# Fitting a minibinder to a Marinobacter zinc resistance-associated protein

Target sequence: MKLKKIIGSALVALSLSMPAIAQQGQTDQVAQLAQMVGLSDDQQAEIRGIISEMEGELGELRQDAQGLQRELQGEIKADYDEDNIRSQAEKLGDVTGEIAALSALMQAKVDAVFTEEQRDELERKMQEMQQQMQQQMQQSQ

Starting binder sequence: SLWTFVPIYNLLEKPGISPEMKRALYKILYASQTDPEEAIRLAARFAEQADDPDERQALLDLRDFLIGEKAAQ

A model of the two together, with the target as the first chain:
Amino acid sequence: MKLKKIIGSALVALSLSMPAIAQQGQTDQVAQLAQMVGLSDDQQAEIRGIISEMEGELGELRQDAQGLQRELQGEIKADYDEDNIRSQAEKLGDVTGEIAALSALMQAKVDAVFTEEQRDELERKMQEMQQQMQQQMQQSQ
Amino acid sequence: SLWTFVPIYNLLEKPGISPEMKRALYKILYASQTDPEEAIRLAARFAEQADDPDERQALLDLRDFLIGEKAAQ
């Protein structure tokens, strides 16, 4: 129950923050979550605010990580400098750690918007879907 | 992955959903948890096979969501 409770409440909600593709071409992910667990308009607005505020910071950090990864790739050569490779990898590690921290913080903030009843309903619905999925895979796999 | 539960749940709850669409959605959900590339291929394949244009478009939208989810890993 502990592991499923964490996954069901926080991780599902934060999948809705998939950046460019989800925002450009798909149905409003916050509205989809609201339909599933009965979010109020105020809760939806709060979640949208959390996502909007933090996606800007995550986008910038992801761009920084891409640049650092490109630079680190440029250090992979026969005439390599070990100290320079380690230093650049450390910078990439720092940025990656910040991305993980902000991602986890965004998940926690979104989870905090749910009532206890809404969180339990989400977990129940995910468990039902998992069970239905397993039954279907036994029939047609 | 587990991240796909919400959009699939909402598709499963649509009135008038065909039994074929239900089976497709569960297969896509299962694949998404074990093999994200297969989930994308299944969504595309089921969209090609779908007779209902609304179900076809929903499967294409789900495919695009899965592509974006995989790219964000």

The target is a zinc resistance-associated protein from an unclassified Marinobacter, or possibly one domain of it, and the binder is a helical protein of 73 residues. The site has two main parts. One is a helical stretch of the target rich in methionine, where Met126, Met129, Met133 and Met137 offer flexible, greasy side chains. The other mixes the target's polar Gln29 and Gln32 with its nonpolar Leu33 and Met36.

At the start, binder helix 1 spans both parts, helix 2 lies against the methionine stretch, and helix 4 reaches target Gln29. Every structure here is a computer model, and every effect on binding is predicted from those models rather than measured.

Each design edits the best binder so far, called the reference. Edited positions always belong to the binder.

## Helix 1 and position 65

What do Tyr9 to Trp and Phe65 to Asn do to the binder's affinity for the target?

Result: They raise the predicted affinity. In helix 1, Trp9 keeps the tyrosine's contacts with target Met36, Lys125 and Met129 and adds target Gln35. In helix 4, Phe65 only rests against target Gln29, whereas Asn65 forms a hydrogen bond with it, a natural pairing of two amides. The binder also shifts, bringing its Leu2 against target Leu122. This comparison cannot divide the credit, and both edits enter the reference.

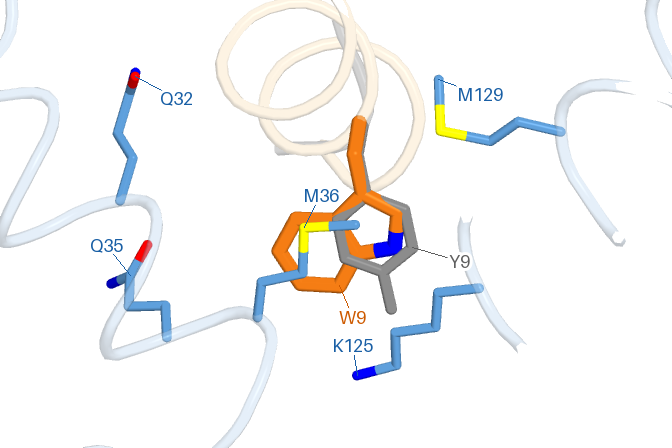
Tyr9 to Trp, with the old side chain in gray, the new one in orange, and target Gln32, Gln35, Met36, Lys125 and Met129 in blue. These views use one predicted model apiece and draw its polar contacts as dashes; the text counts only contacts that most of the models share.

Do Phe5 to Val and Asn65 to Pro hurt or help binding?

Result: They hurt predicted binding badly. The binder cannot be placed with confidence, so there are no new contacts to read. In the reference, Phe5 of helix 1 lies against target Met126, Met129 and Gln130, a surface valine is probably too small to cover. Proline has no side-chain amide to offer target Gln29 and tends to disrupt helices. Either edit could be responsible.

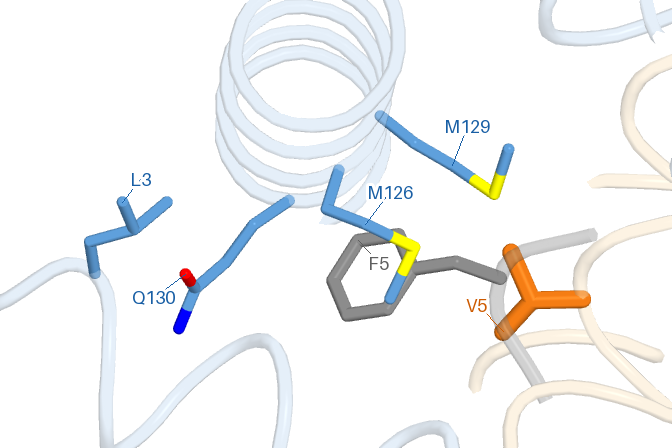
Phe5 to Val, with target Leu3, Met126, Met129 and Gln130.

Is the Asn65 to Phe design expected to keep, gain or lose binding?

Result: It is likely to lose binding. The hydrogen bond to target Gln29 disappears, and the restored ring only grazes that residue and target Leu14. Because Trp9 stays in place, this design isolates position 65 and suggests that the glutamine is better served by asparagine's amide than by a nonpolar ring.

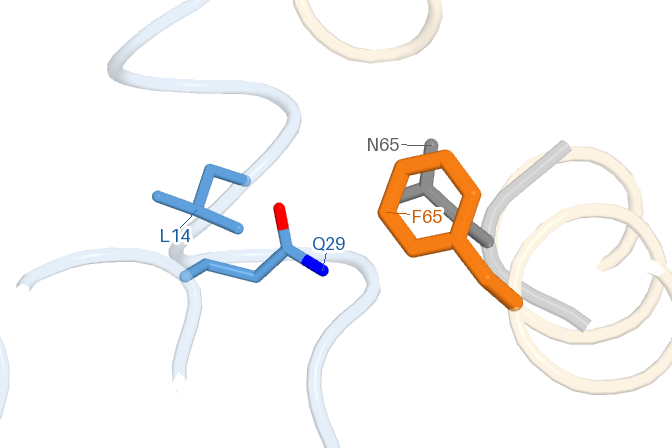
Asn65 to Phe, with target Leu14 and Gln29.

## Where helices 1 and 2 meet the target

What happens to affinity with Phe5 to Gln and Gln33 to Phe?

Result: Predicted affinity falls sharply. Again no reliable placement emerges. The edits take a ring away from target Met126 and Met129 and remove the helix 2 amide that hydrogen-bonds to target Gln130. The binder's overall composition is unchanged, but each side chain probably now faces less suitable partners.

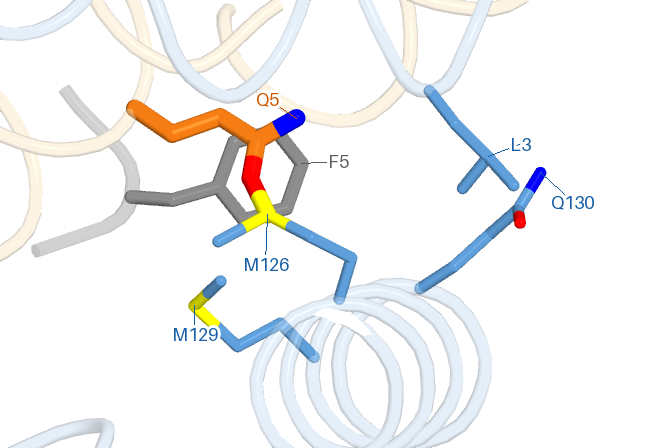
Phe5 to Gln, with target Leu3, Met126, Met129 and Gln130.

Is binding helped or hurt by Leu2 to Phe with Tyr26 to His?

Result: It is hurt severely in the prediction. Leu2, at the start of helix 1, touches target Leu122, and Phe2 adds target Leu33, Phe114 and Met126. In helix 2, His26 keeps the tyrosine's contact with target Met133 but trades target Gln132 and Gln136 for Met137. The binder adopts a different orientation, so the extra packing at position 2 may come at the expense of the wider fit.

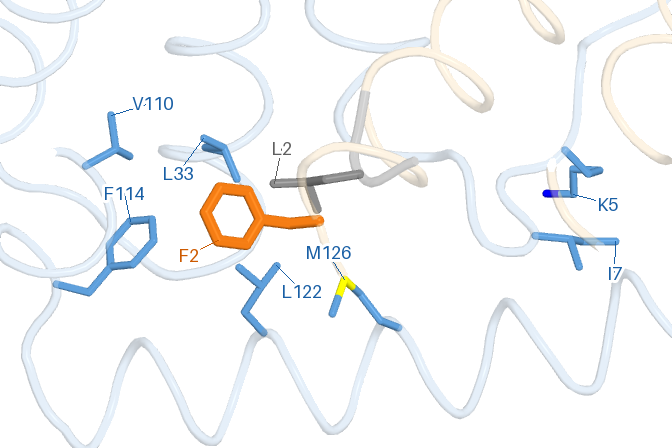
Leu2 to Phe, with target residues including Leu33, Val110, Phe114, Leu122 and Met126.

Should we expect Lys27 to Gln to keep, gain or lose binding?

Result: It is likely to gain binding. This helix 2 position is peripheral: lysine skims target Met137 and Ser140, and glutamine skims only Met137. Those contacts do not explain the gain. It may come from the accompanying shift, in which binder Leu2 reaches target Leu33 and binder Asn10 hydrogen-bonds to target Gln32. Gln27 joins the reference.

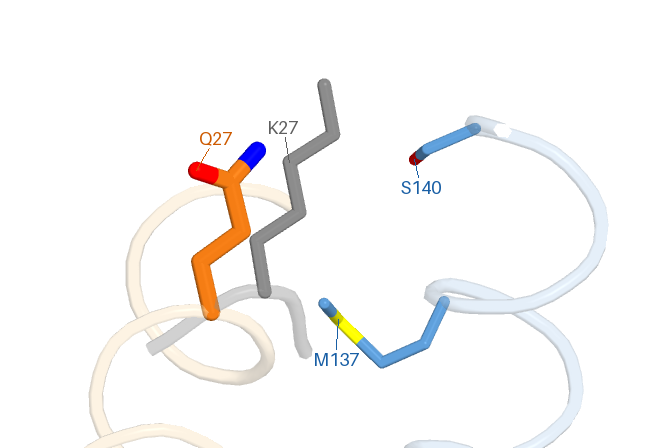
Lys27 to Gln, with target Met137 and Ser140.

## Along helix 1

What does Pro7 to Arg do to affinity?

Result: Nothing meaningful, as predicted affinity holds steady. Arginine keeps the proline's contact with target Gln29 and adds a hydrogen bond to it. However, binder Asn65 loses its own bond to that glutamine, and binder Leu2 leaves target Leu33. Gains and losses appear to cancel, and the reference keeps Pro7.

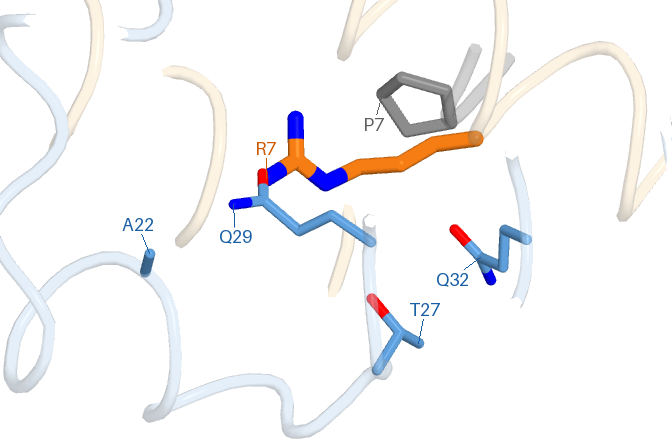
Pro7 to Arg, with target Ala22, Thr27, Gln29 and Gln32.

Do Trp9 to Tyr and Glu13 to Asn hurt or help?

Result: They help predicted binding. Tyr9 gives up target Gln35 but holds target Met36, Lys125 and Met129. Position 13 sheds a negative charge and has no stable target contact before or after.

As the binder resettles, its Asn10 loses the bond to target Gln32, while its Leu12 meets target Met129. Helix 4 gains contacts with a target loop, with binder Gln57 against target Gly25 and binder Asp61 bonded to the backbone of target Thr27. This broader footprint may explain the gain, though neither edit is isolated. Both are carried forward.

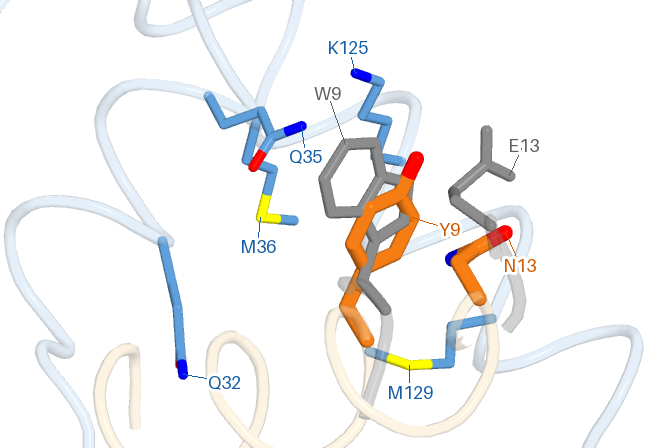
Trp9 to Tyr and Glu13 to Asn, with target Gln32, Gln35, Met36, Lys125 and Met129.

On this new reference, is Pro7 to Arg expected to keep, gain or lose binding?

Result: It is likely to lose binding. Proline here only brushes target Gln29 and Gln32, and arginine again bonds to Gln29. Binder Gln27 moves closer to target Met137, but binder Trp3, Phe5 and Gln57 lose target Ile51, Gln130 and Gly25, respectively. The value of an added hydrogen bond seems to depend on what it displaces.

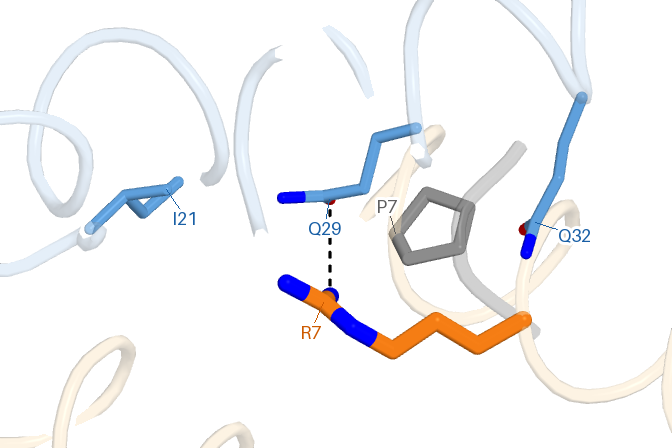
Pro7 to Arg, with target Ile21, Gln29 and Gln32.

## Around target Gln29

How do Asn65 to Phe and Gly68 to Glu affect affinity?

Result: They lower predicted affinity greatly. Phe65 touches target Gln29 without the asparagine's hydrogen bond. Further along helix 4, the backbone of Gly68 bonds to target Arg62. A glutamate might seem a good partner for that arginine, yet Glu68 finds no lasting contact with the target.

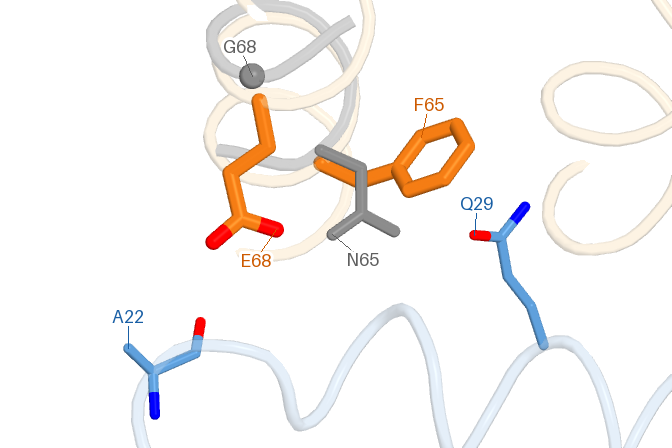
Asn65 to Phe and Gly68 to Glu, with target Ala22 and Gln29 and the old binder overlaid on the new pose.

Does Trp3 to Arg help binding or hurt it?

Result: It hurts predicted binding substantially. Trp3, early in helix 1, lies against target Gln29 and Ile51. Arginine instead meets target Leu14 and Met18 and hydrogen-bonds to target Ser17, and neighboring helix 1 contacts rearrange. A flexible, charged chain is probably a poor substitute for a broad ring beside isoleucine.

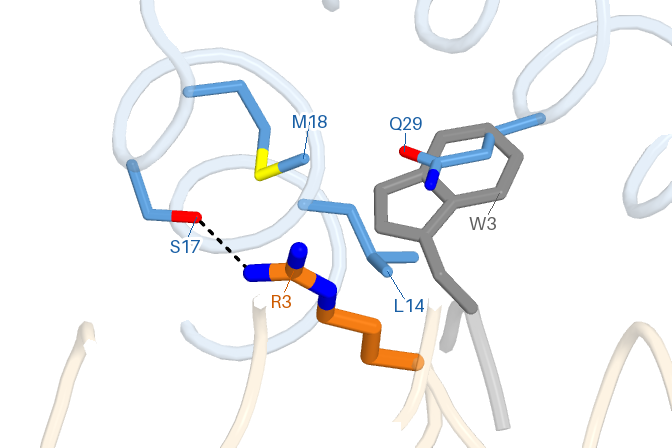
Trp3 to Arg, with target Leu14, Ser17, Met18 and Gln29 and the old binder overlaid on the new pose.

Is a design with Ile8 to Met and Asn65 to Phe likely to keep, gain or lose binding?

Result: A large loss is expected. In helix 1, Met8 contacts target Met129 just as isoleucine does. Phe65 gives up the hydrogen bond and makes only glancing contact with target Ile21 and Gln29. That is the clearer local change, although the methionine may contribute.

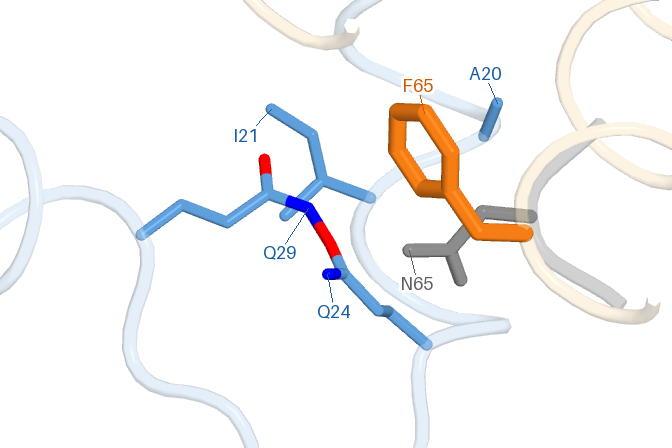
Asn65 to Phe, with target Ala20, Ile21, Gln24 and Gln29 and the old binder overlaid on the new pose.

What do Pro53 to Asp and Asn65 to Asp do to affinity?

Result: They lower it steeply in the prediction. Asp53 loses the proline's faint contact with target Gln24, and Asp65 scarcely reaches target Gln29. Aspartate has asparagine's shape, but its side chain is charged and cannot donate a hydrogen bond. Either new charge may unsettle helix 4, which also loses contact with target Gly25 and the backbone of target Thr27.

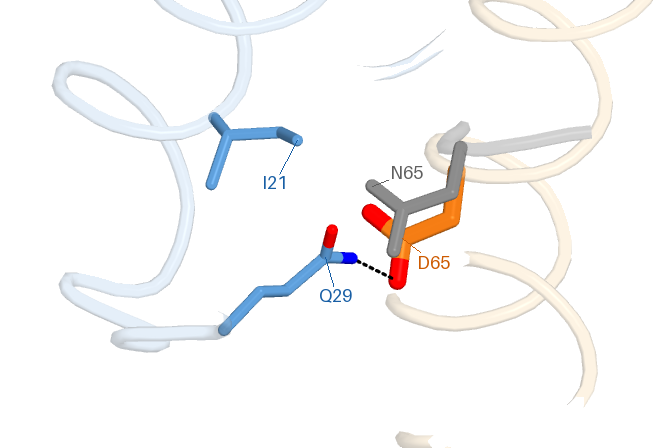
Asn65 to Asp, with target Ile21 and Gln29 and the old binder overlaid on the new pose.

Do Leu29 to Tyr and Asn65 to Phe hurt or help?

Result: They do major harm to predicted binding. Binder Tyr29, in helix 2, keeps the leucine's contact with target Met133 and adds target Met129. Phe65, however, loses the bond to target Gln29 and has no consistent partner. Whatever the tyrosine adds, it does not rescue the pair.

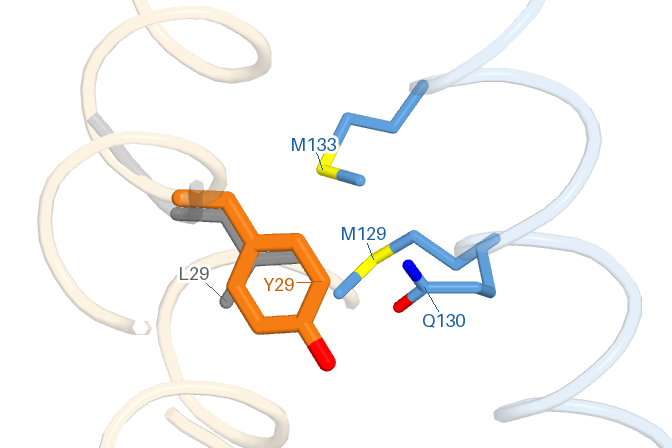
Leu29 to Tyr, with target Met129, Gln130 and Met133 and the old binder overlaid on the new pose.

Made alone on the current reference, should Asn65 to Phe keep, gain or lose binding?

Result: It is likely to lose a great deal. The ring sits against target Gln29 but cannot replace the hydrogen bond, and binder Leu2, Trp3 and Gln57 slip off target Leu33, Ile51 and Gly25, respectively. Since this edit alone is so costly, the paired designs containing it say little about its companions.

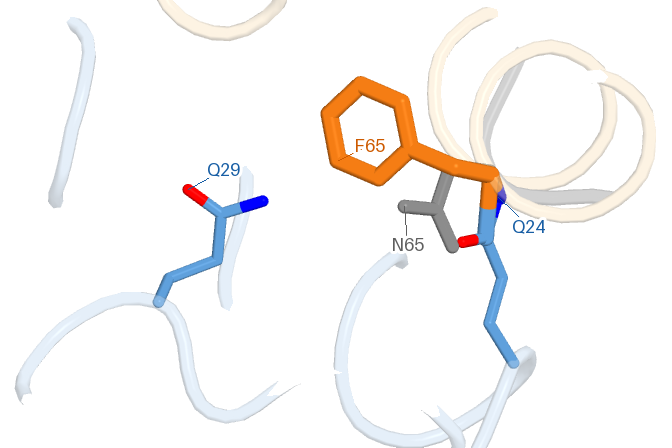
Asn65 to Phe, with target Gln24 and Gln29 and the old binder overlaid on the new pose.

## The methionine stretch

How does Ile8 to Ala change affinity?

Result: It lowers predicted affinity sharply. Isoleucine nestles against target Met129, which alanine's lone methyl group hardly reaches. The binder moves, and its Trp3 exchanges target Ile51 for Leu14 and Val30. Position 8 appears to need nonpolar bulk to keep helix 1 seated.

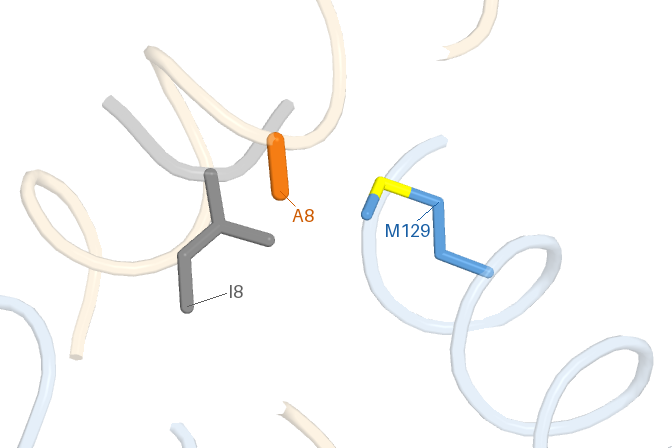
Ile8 to Ala, with target Met129.

Does combining Ile8 to Met with Leu29 to Tyr hurt or help?

Result: It hurts modelled binding badly. In the reference, Ile8 meets target Met129 and Leu29 meets target Met133, while each replacement touches both methionines. Yet binder Leu12 loses target Met129, and binder Tyr26 loses target Gln132. The longer side chains may be crowding a surface that is already well covered.

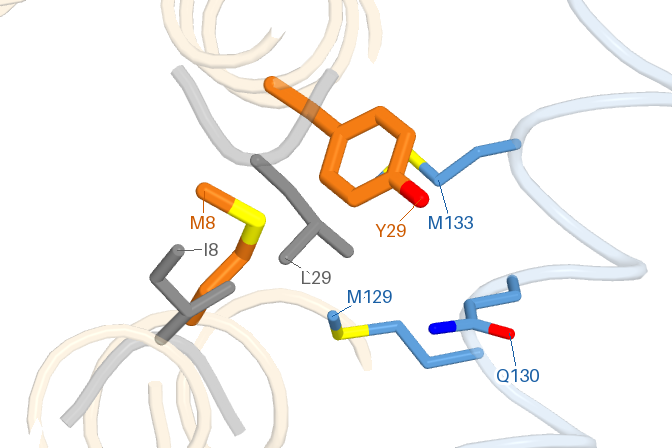
Leu29 to Tyr and Ile8 to Met, with target Met129, Gln130 and Met133.

Is Tyr30 to Lys expected to keep, gain or lose binding?

Result: A heavy loss is likely. This helix 2 tyrosine covers target Met133 and Met137, whereas lysine retains only Met133. Aromatic rings pair well with methionine's polarizable sulfur, and a narrow, charged side chain probably suits this greasy patch much less.

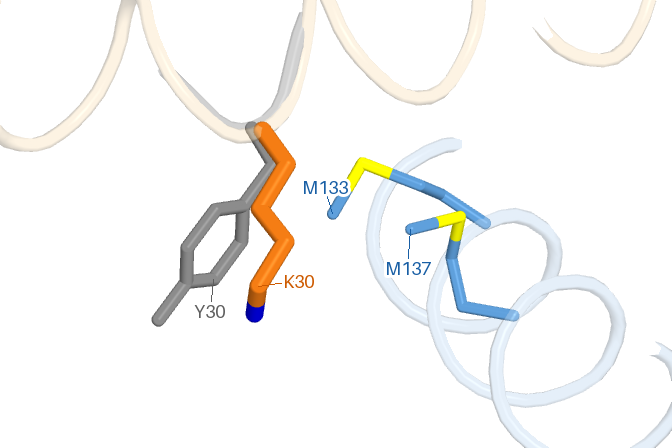
Tyr30 to Lys, with target Met133 and Met137 and the old binder overlaid on the new pose.

## Target Gln32 and the nearby loop

What do Asn10 to Met and Asp61 to Glu do to affinity?

Result: They cause a large drop in predicted affinity. In helix 1, Met10 keeps target Gln32 and adds target Gln35. In helix 4, Glu61 keeps the aspartate's contact with target Gln26 and its hydrogen bonds to target Thr27, so local contacts do not explain the drop. The longer side chains may nudge the binder out of place, since its Trp3 loses target Ile51, its Gln57 loses target Gly25, and its Gly68 no longer bonds to target Arg62.

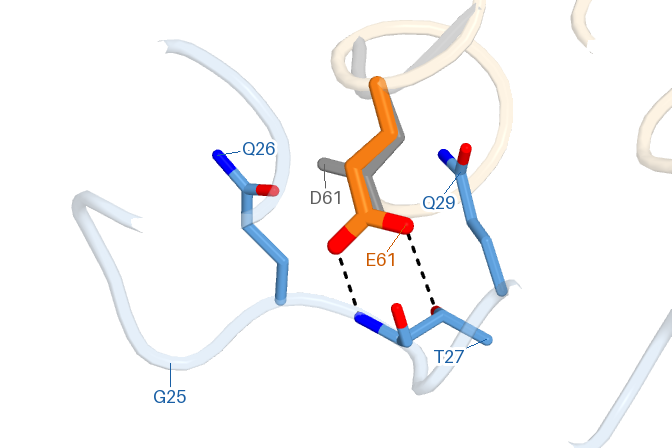
Asp61 to Glu, with target Gly25, Gln26, Thr27 and Gln29 and the old binder overlaid on the new pose.

## The whole complex

The best design overall is the one made by Trp9 to Tyr and Glu13 to Asn. With position 9 back at tyrosine, it differs from the start by Glu13 to Asn, Lys27 to Gln and Phe65 to Asn. It is predicted to bind far better than the starting binder, and its interface is modelled with confidence.

Final binder sequence: SLWTFVPIYNLLNKPGISPEMKRALYQILYASQTDPEEAIRLAARFAEQADDPDERQALLDLRDNLIGEKAAQ

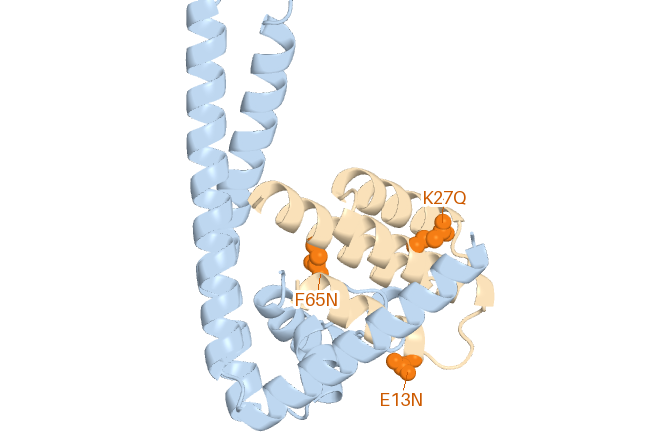
The final complex, with the target in pale blue, the binder in pale orange, and the side chains that differ from the start as orange spheres.

## What this target wants from a binder

Along the target's methionine stretch, the predictions favor aromatic and branched nonpolar side chains: binder Phe5, Ile8, Tyr9 and Leu12 on helix 1, and Tyr26, Leu29 and Tyr30 on helix 2. Binder Leu2 extends this surface to target Leu33 and Leu122, and binder Trp3 extends it to target Ile51. Single edits support Trp3, Ile8 and Tyr30, while the case for the others rests on contacts or paired edits.

Around that core, the predictions favor well-matched polar partners. The clearest is the small, neutral amide of binder Asn65 facing target Gln29. The best design also bonds binder Gln33 to target Gln130, binder Asp61 to target Thr27, and the backbone of binder Gly68 to target Arg62. At the rim, glutamine is preferred to lysine at binder position 27, and binder Asn13 is supported only as part of a pair.

The predictions argue against phenylalanine at binder position 65, alanine at 8, and positively charged replacements for the rings at 3 and 30. Both designs that remove binder Phe5 also fare poorly. Longer side chains that add local contacts often cost others elsewhere, so the favored binder is one that covers the target's methionines while keeping helix 4 against target Gln29 and the neighboring loop.